User: What is the target, and where does the binder sit on it?

Model: The target is protein CBG26759 from Caenorhabditis briggsae. The site is mostly a helical surface, where aromatic and other nonpolar side chains lie among charged ones, with a little loop alongside.

User: The binder is a 113-residue nanobody, numbered sequentially along its chain rather than by an antibody scheme.

Target sequence: MRPWFLLLLFIVAFSIANAQNEEYRKMTMWIIERQLFWLKVAIKENNYPQIVRLFNFKGAENVTGVIEEYKNVEFHVKTLEFRSTIRKNLIEGYLNTVNLLTKERRQYAVFLQRSAKSTTDWQIWMRLMSGPLDRTTPSPKI

Starting nanobody: QVQLQESGGGLVQPGGSLRLSCAASGTTRILLDVGWYRQAPGKERELVASILGISKIYYAESVEGRFTISRDNVKNTLYLQMNSLKPEDTAMYYCRDTLSNSWGQGTQVTVSS

In silico complex, binder last:
């Protein structure tokens, strides 16, 4: 086989892998943003049953704790590192929050598990990342 | 209960266009999480395009640039404009309201040379 054919096969395979990775990234970002949209609506409405359907409670977490943690925050999904050996059932990523009243900033690892219990087909939970918690960084003046 | 009715499917040549409609009834509210899905024979149902909230729009990579999703809030109707159709777009197309988990009956799109 001539070296040109090996190079061509590599270029094609690399291009296919890059396209598939971008498709998964785009879909994953949409799923996370959609989940956060409905979680915020449910929190704003104090819709306890809907929060239970949307959120995967871990350990001692409860609905009141979810409401208090997230009721006044803005979510910023960061660069998503797509780390899934099970692409259909588990999504992992990172996000930041800014509390709109206190300006406190927090960083989370975010997880979505596929679940038939949820109206969105997913349940979300977040783990506060270890390391410095920055209560606030002054916002740029406008 | 939200009820959804698709229409506008049919047979079209490659490169042609179709416009799908999905009329919603059984509710007075605007449906804030709606989308088009498709299922080809022997394949899993896949998301094609969706609208979240007022204006956040998603397209699958395979249709981006060719398909346009829109919503008429007065008529409570969801649309899918499908241009530059390819044989691989052949499928049953369904609309869905996510919150009520309501599906339409589907409309067949067939793209054949």
């Amino acid at each position: 086989m001539r070296p040109w054919f090996l190079l061509l096969l590599f270029i094609v395979a690399f291009s296919i892998a890059n396209a598939q990775n971008e498709e998964y990234r785009k879909m994953t970002m949409w799923i996370i943003e959609r989940q956060l949209f409905w979680l915020k609506v449910a929190i704003k409405e104090n819709n306890y049953p809907q929060i239970v359907r949307l959120f995967n409670f871990k350990g001692a977490e409860n609905v009141t704790g979810v409401i208090e943690e997230y009721k006044n925050v803005e979510f910023h999904v960061k660069t998503l590192e797509f780390r899934s050996t099970i692409r259909k059932n588990l999504i992992e990523g990172y996000l930041n929050t800014v509390n709109l009243l206190t300006k406190e900033r927090r960083q989370y690892a975010v997880f979505l598990q596929r679940s038939a219990k949820s109206t969105t087909d997913w349940q979300i939970w977040m783990r506060l990342m270890s390391g410095p918690l920055d209560r606030t960084t002054p916002s740029p003046k406008i | 209960q939200v009820q959804l009715q698709e229409s506008g499917g049919g047979l079209v040549q490659p490169g042609g266009s179709l416009r799908l409609s999905c009329a919603a009834s059984g509710t007075t509210r605007i449906l804030l999480d709606v989308g088009w899905y498709r299922q080809a024979p022997g394949k899993e149902r896949e998301l094609v395009a969706s609208i979240l909230g007022i204006s956040k729009i998603y397209y699958a990579e395979s249709v981006e640039g060719r398909f346009t999703i829109s919503r008429d809030n007065v008529k409570n109707t969801l649309y899918l404009q499908m241009n530059s159709l390819k044989p691989e777009d052949t499928a049953m197309y369904y609309c869905r309201d996510t919150l009520s988990n309501s599906w339409g009956q589907g409309t067949q799109v067939t793209v054949s040379s």

How do they fit together?

Model: All structures and binding outcomes here are computational estimates, and none has been measured. The target presents E23, K26, M27, W30, E33, R34, F37, W38 and V41 on helix, and T119 and D121 on a loop. The nanobody's CDR1 meets R34 and W38, its CDR2 stretches from K26 to W38, and its CDR3 reaches W38 and D121. Framework residues cover the E23 end. This design is the first parent sequence, and any mutant that outperforms the parent replaces it.

User: Is there any binding penalty from G53L?

Model: Yes, a penalty is predicted. In CDR2, G53 only grazes the target's F37, and with leucine there the complex has no reliable pose. The loop may need glycine's flexibility or lack room for a side chain. G53 stays.

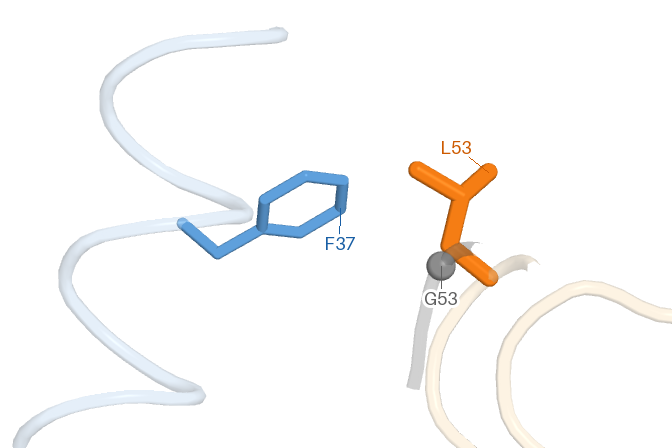
G53L beside the target's F37, with the old residue in gray, the new side chain in orange and target residues in blue. Dashes in these pictures mark polar contacts in a single prediction; the text goes by what most predictions agree on, which may be fewer bonds.

User: Is binding enhanced by Y58D?

Model: No, it is predicted to diminish. Y58 in CDR2 lies against the target's K26, M27 and W30, whereas the aspartate mutant finds no dependable pose. A short, charged side chain probably cannot replace a ring covering that largely nonpolar patch. The parent is unchanged.

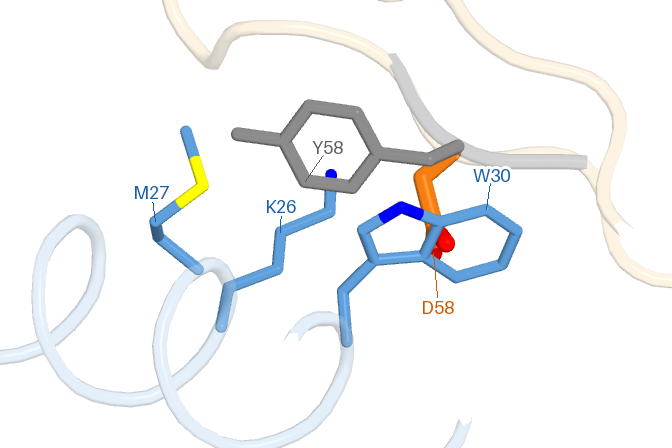
Y58D overlaid on the parent's pose, with the target's K26, M27 and W30.

User: Is L52Y harmful or helpful to the complex?

Model: Very helpful, by prediction. L52 in CDR2 touches the target's W30, R34, F37 and W38, while tyrosine concentrates on R34 and F37. Elsewhere, the nanobody's L47 leaves M27, its K56 leaves W30, and its R96 moves away from the like-charged R34. A ring suits both an arginine and a phenylalanine neighbor, so better-matched packing may outweigh the lost contacts. This mutant becomes the parent sequence.

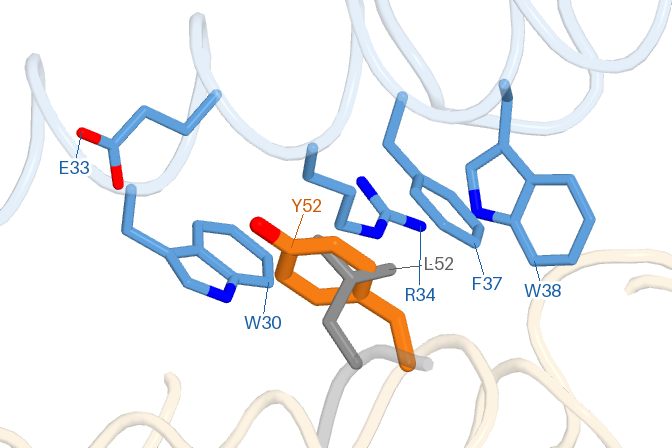
L52Y among the target's W30, E33, R34, F37 and W38.

User: Would D33E count as an affinity-maturing change?

Model: No, it sharply erodes predicted affinity. The nanobody's D33, in CDR1, packs against the target's R34 and W38, forming a salt bridge to the first and a hydrogen bond to the second. Glutamate keeps the charge but yields no trustworthy pose. Its extra length may be hard to accommodate in this particular parent, which keeps D33.

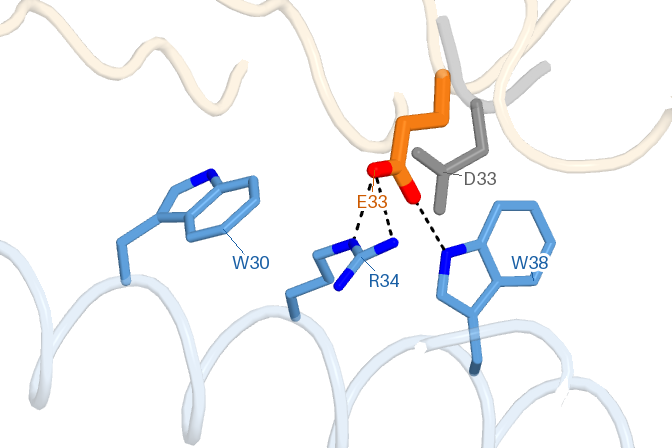
D33E with the target's W30, R34 and W38.

User: Is R96S/T98L worth synthesizing for tighter binding?

Model: No, it is expected to bind much worse. In the parent's CDR3, R96 forms a salt bridge with the target's D121, and T98 rests on T120. The mutant has no settled pose. Losing that hold on the target's loop is a plausible cause, but the two mutations cannot be judged separately. Neither is kept.

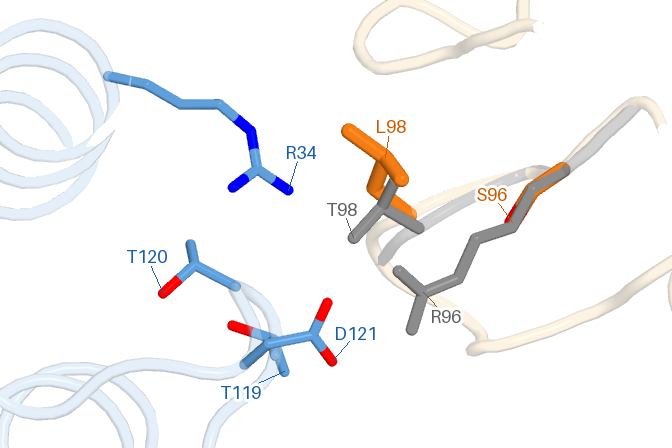
R96S/T98L overlaid on the parent's pose, near the target's R34, T119, T120 and D121.

User: What is your verdict on S50D: a help, a hindrance or neither?

Model: Neither, as computed. S50 in CDR2 now just brushes the target's W30, and aspartate packs against it. Meanwhile the nanobody's T98 trades its contact with T120 for a hydrogen bond to R34. Gains and losses may simply cancel, and the parent keeps S50.

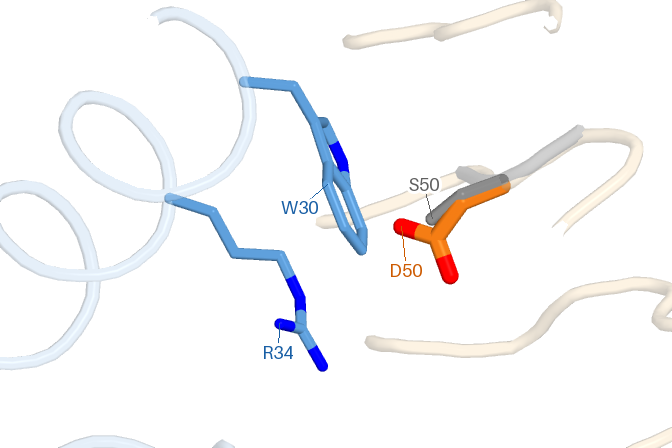
S50D beside the target's W30 and R34.

User: Does D33E/S50D/L99Q carry a binding penalty?

Model: None; the prediction is a bonus. The nanobody's E33 preserves the packing, the R34 salt bridge and the W38 hydrogen bond that D33 makes. D50 both packs against the target's W30 and hydrogen-bonds to it, and Q99 in CDR3 stays on W38 as leucine does. The nanobody's L32 also reaches F37 and V41, and Y52 reaches the target's E33, although Y59 loses its backbone hydrogen bond to K26 and T98 leaves T120.

Alone, D33E is very damaging and S50D neutral, so these side chains appear to depend on their neighbors. L99Q is not isolated and cannot take the credit. All three enter the parent sequence.

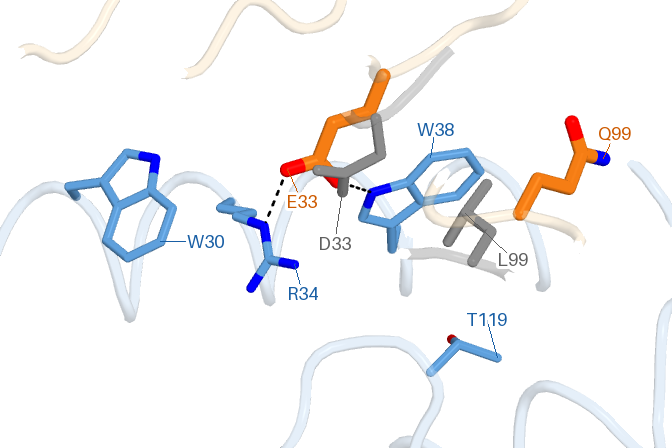
The D33E and L99Q mutations with the target's W30, R34, W38 and T119.

User: Does D50I/R96T enhance binding?

Model: No, modelled binding is diminished. Isoleucine still touches the target's W30 but cannot make D50's hydrogen bond. R96, which in this parent hydrogen-bonds to the backbone of the target's T119, becomes a threonine with no lasting contact. The nanobody's Y52 shifts off F37 onto W30 and hydrogen-bonds to the target's E33, while I54 picks up F37 and L32 loses V41. The missing polar anchors may cost more than this rearrangement returns, so the parent stands.

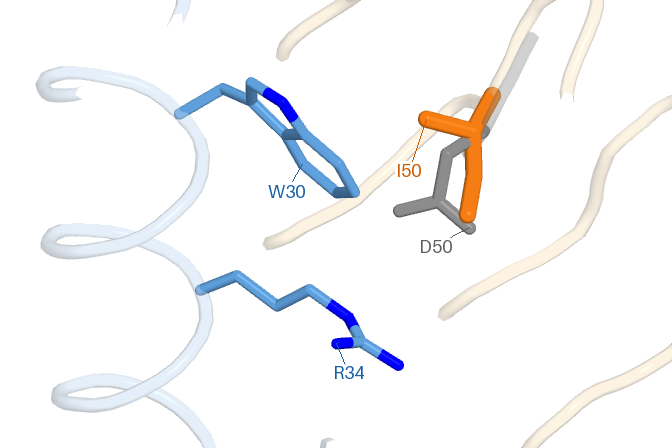
The D50I mutation beside the target's W30 and R34.

User: Is L32F/Y58N harmful or helpful?

Model: It is predicted to be very harmful. L32 in CDR1 nestles against the target's F37, W38 and V41, and Y58 covers M27 and W30. The mutant has no convincing pose. Phenylalanine may crowd the first patch and asparagine may leave the second bare, as aspartate probably does, but either could dominate. Both are dropped.

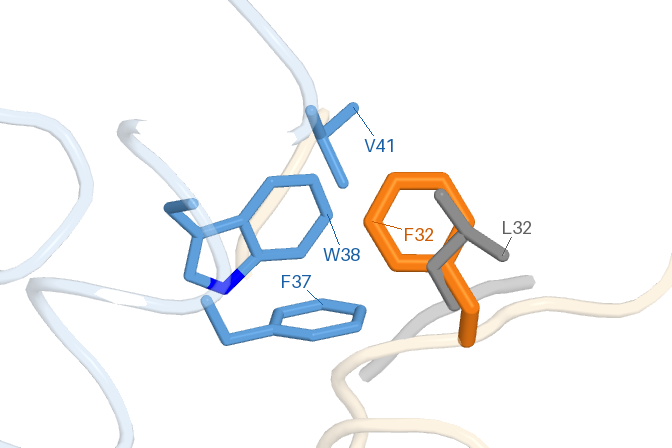
The L32F mutation overlaid on the parent's pose, with the target's F37, W38 and V41.

User: Would I54K/S55D mature affinity?

Model: Yes, predicted affinity improves. Neither CDR2 position keeps steady contact with the target before or after, so the contacts do not explain the gain. An effect on loop shape or overall electrostatics is possible. The pair joins the parent sequence.

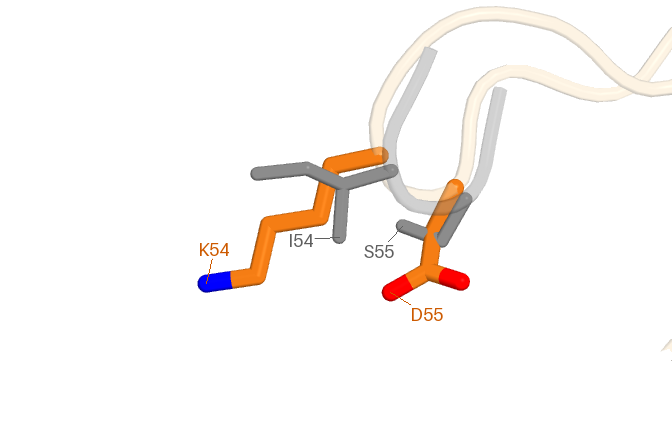
I54K/S55D, with no target residue near enough to draw.

User: If I want tighter binding, is D50E worth making?

Model: No, far weaker binding is expected. D50 packs against the target's W30 and hydrogen-bonds to it, but the glutamate mutant cannot be placed with confidence. With the charge unchanged, the longer reach is the likely problem. D50 remains.

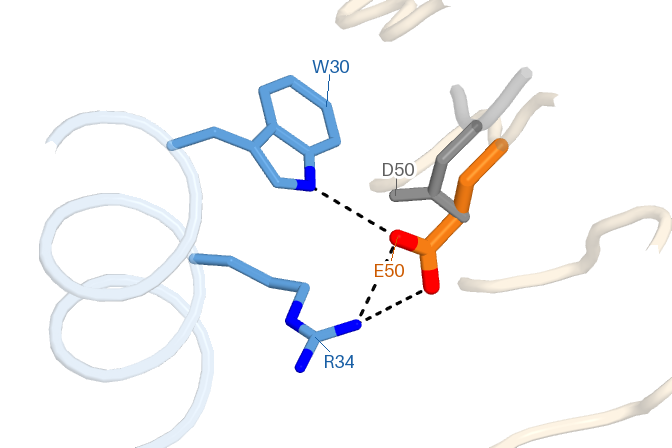
D50E next to the target's W30 and R34.

User: Is Y52K a help, a hindrance or neither?

Model: A major hindrance, the predictions say. Y52 lies against the target's E33, R34 and F37, and no clear pose emerges with lysine. Lysine could in principle pair with the target's E33, but it gives up the flat ring and brings a positive charge near R34. The parent keeps tyrosine.

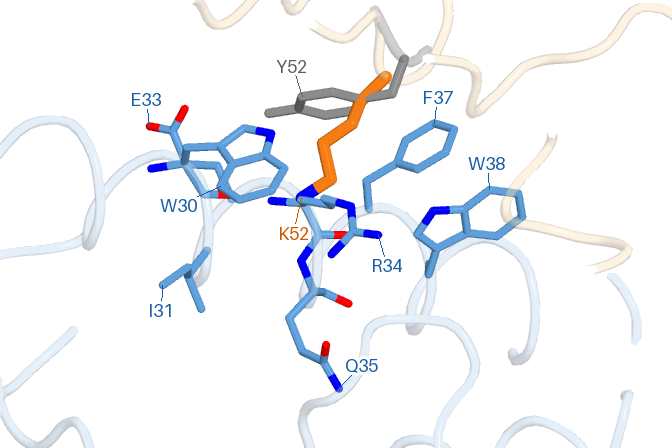
Y52K overlaid on the parent's pose, with target residues including E33, R34 and F37.

User: Any penalty from D50S/Y52L?

Model: Yes, a large computed penalty. Both positions return to their starting residues. Serine touches the target's W30 without the hydrogen bond, and leucine again spreads over W30, R34, F37 and W38. The nanobody's L47 also loses W30, and Y58 loses M27. This agrees with the earlier gain from L52Y, though the serine may contribute too. The parent is retained.

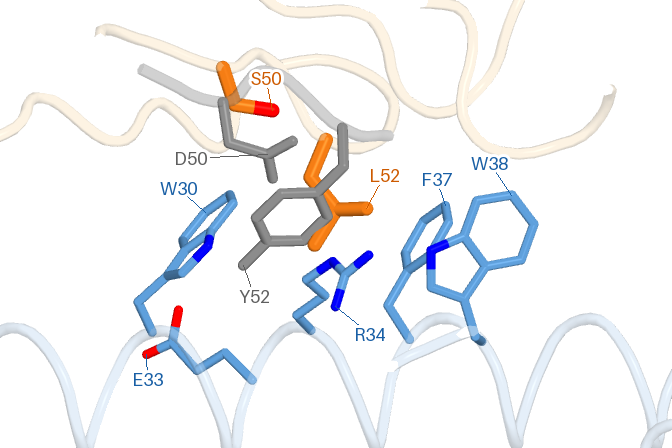
D50S/Y52L with the target's W30, E33, R34, F37 and W38.

User: Is binding enhanced in D50E/Y52F/Y58F?

Model: No, it is greatly diminished in the prediction. Here E50 does keep the hydrogen bond to the target's W30, and F52 keeps tyrosine's partners while adding W30. However, F58 holds only W30, giving up K26 and M27. The nanobody's L32 also loses V41, and R96 loses its bond to T119. Since D50E alone is very costly, the missing tyrosine hydroxyls cannot be singled out. None of these is carried forward.

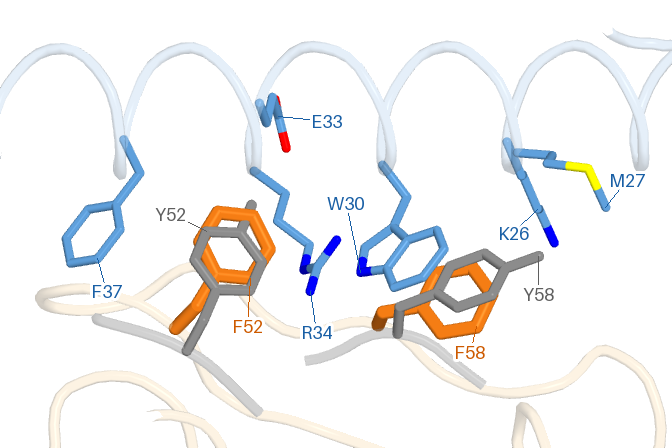
The Y52F and Y58F mutations with the target's K26, M27, W30, E33, R34 and F37.

User: Does Y52W harm or help the complex?

Model: Neither; it is predicted to be roughly neutral. Tryptophan keeps the target's R34 and F37 and swaps the target's E33 for W30. The nanobody's own E33 stops packing against R34. Set beside leucine and lysine, this suggests that an aromatic face matters more at position 52 than the exact ring. Tyrosine stays.

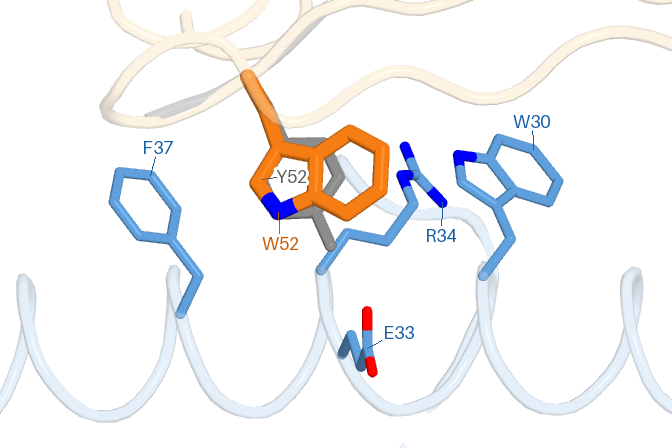
Y52W among the target's W30, E33, R34 and F37.

User: Would D50M/Y58W/R96S be affinity-maturing?

Model: No, modelled affinity falls steeply. Methionine touches the target's W30 without a hydrogen bond. W58, despite its size, contacts only W30 and misses K26 and M27, while S96 loses the link to T119. The nanobody's Y52 gains W30, apparently too little to compensate. Any of the three mutations could be responsible, and the parent is unchanged.

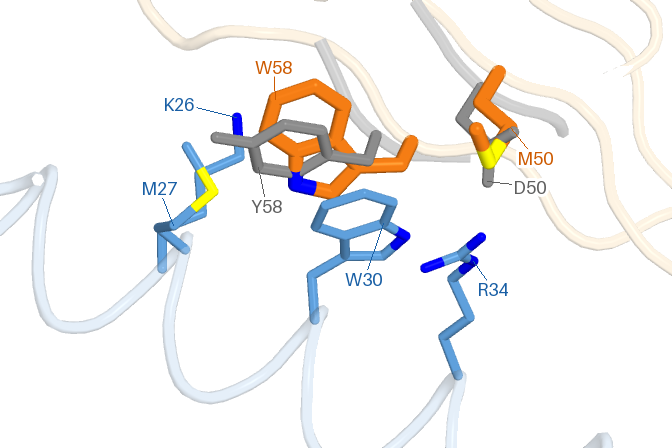
The D50M and Y58W mutations with the target's K26, M27, W30 and R34.

User: Which design comes out best overall?

Model: The one carrying D33E/S50D/L52Y/I54K/S55D/L99Q. It is predicted to bind far better than the start, with a confidently modelled interface.

Final nanobody: QVQLQESGGGLVQPGGSLRLSCAASGTTRILLEVGWYRQAPGKERELVADIYGKDKIYYAESVEGRFTISRDNVKNTLYLQMNSLKPEDTAMYYCRDTQSNSWGQGTQVTVSS

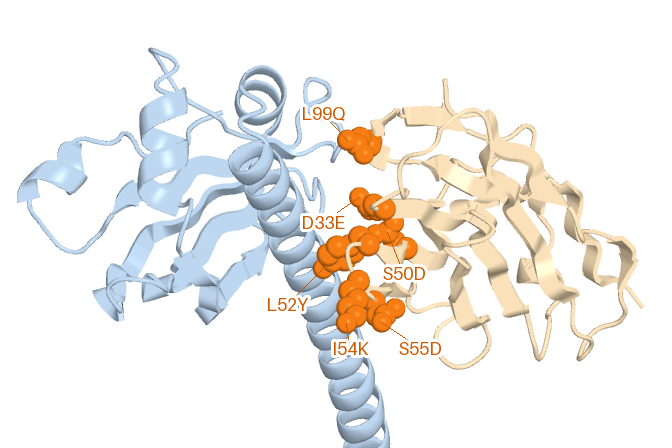
The whole final complex, with the target in pale blue, the nanobody in pale orange and side chains that differ from the start as orange spheres.

User: So what does this target want from a binder?

Model: The predictions favor covering the helical face around the target's W30, R34, F37 and W38. The clearest preference is an aromatic residue at nanobody position 52, tyrosine or tryptophan, against R34 and F37. They also favor glycine at 53 and tyrosine at 58, spanning K26, M27 and W30.

Acidic side chains supply polar anchors. Aspartate at 50 hydrogen-bonds to W30, and an acid at 33 engages R34 and W38, with glutamate favored only alongside D50 and Q99. The best design also has L32 against F37, W38 and V41, R96 reaching the target's loop, and E64 paired with K26, though their individual contributions are not isolated. K54 and D55 are favored together without direct contact.

The predictions argue against leucine at 53, leucine or lysine at 52, aspartate at 58 and glutamate at 50. Every combination that replaces R96 or Y58 also fares worse. Even a charge-preserving swap can be costly here, so each mutation needs judging in the sequence that will carry it.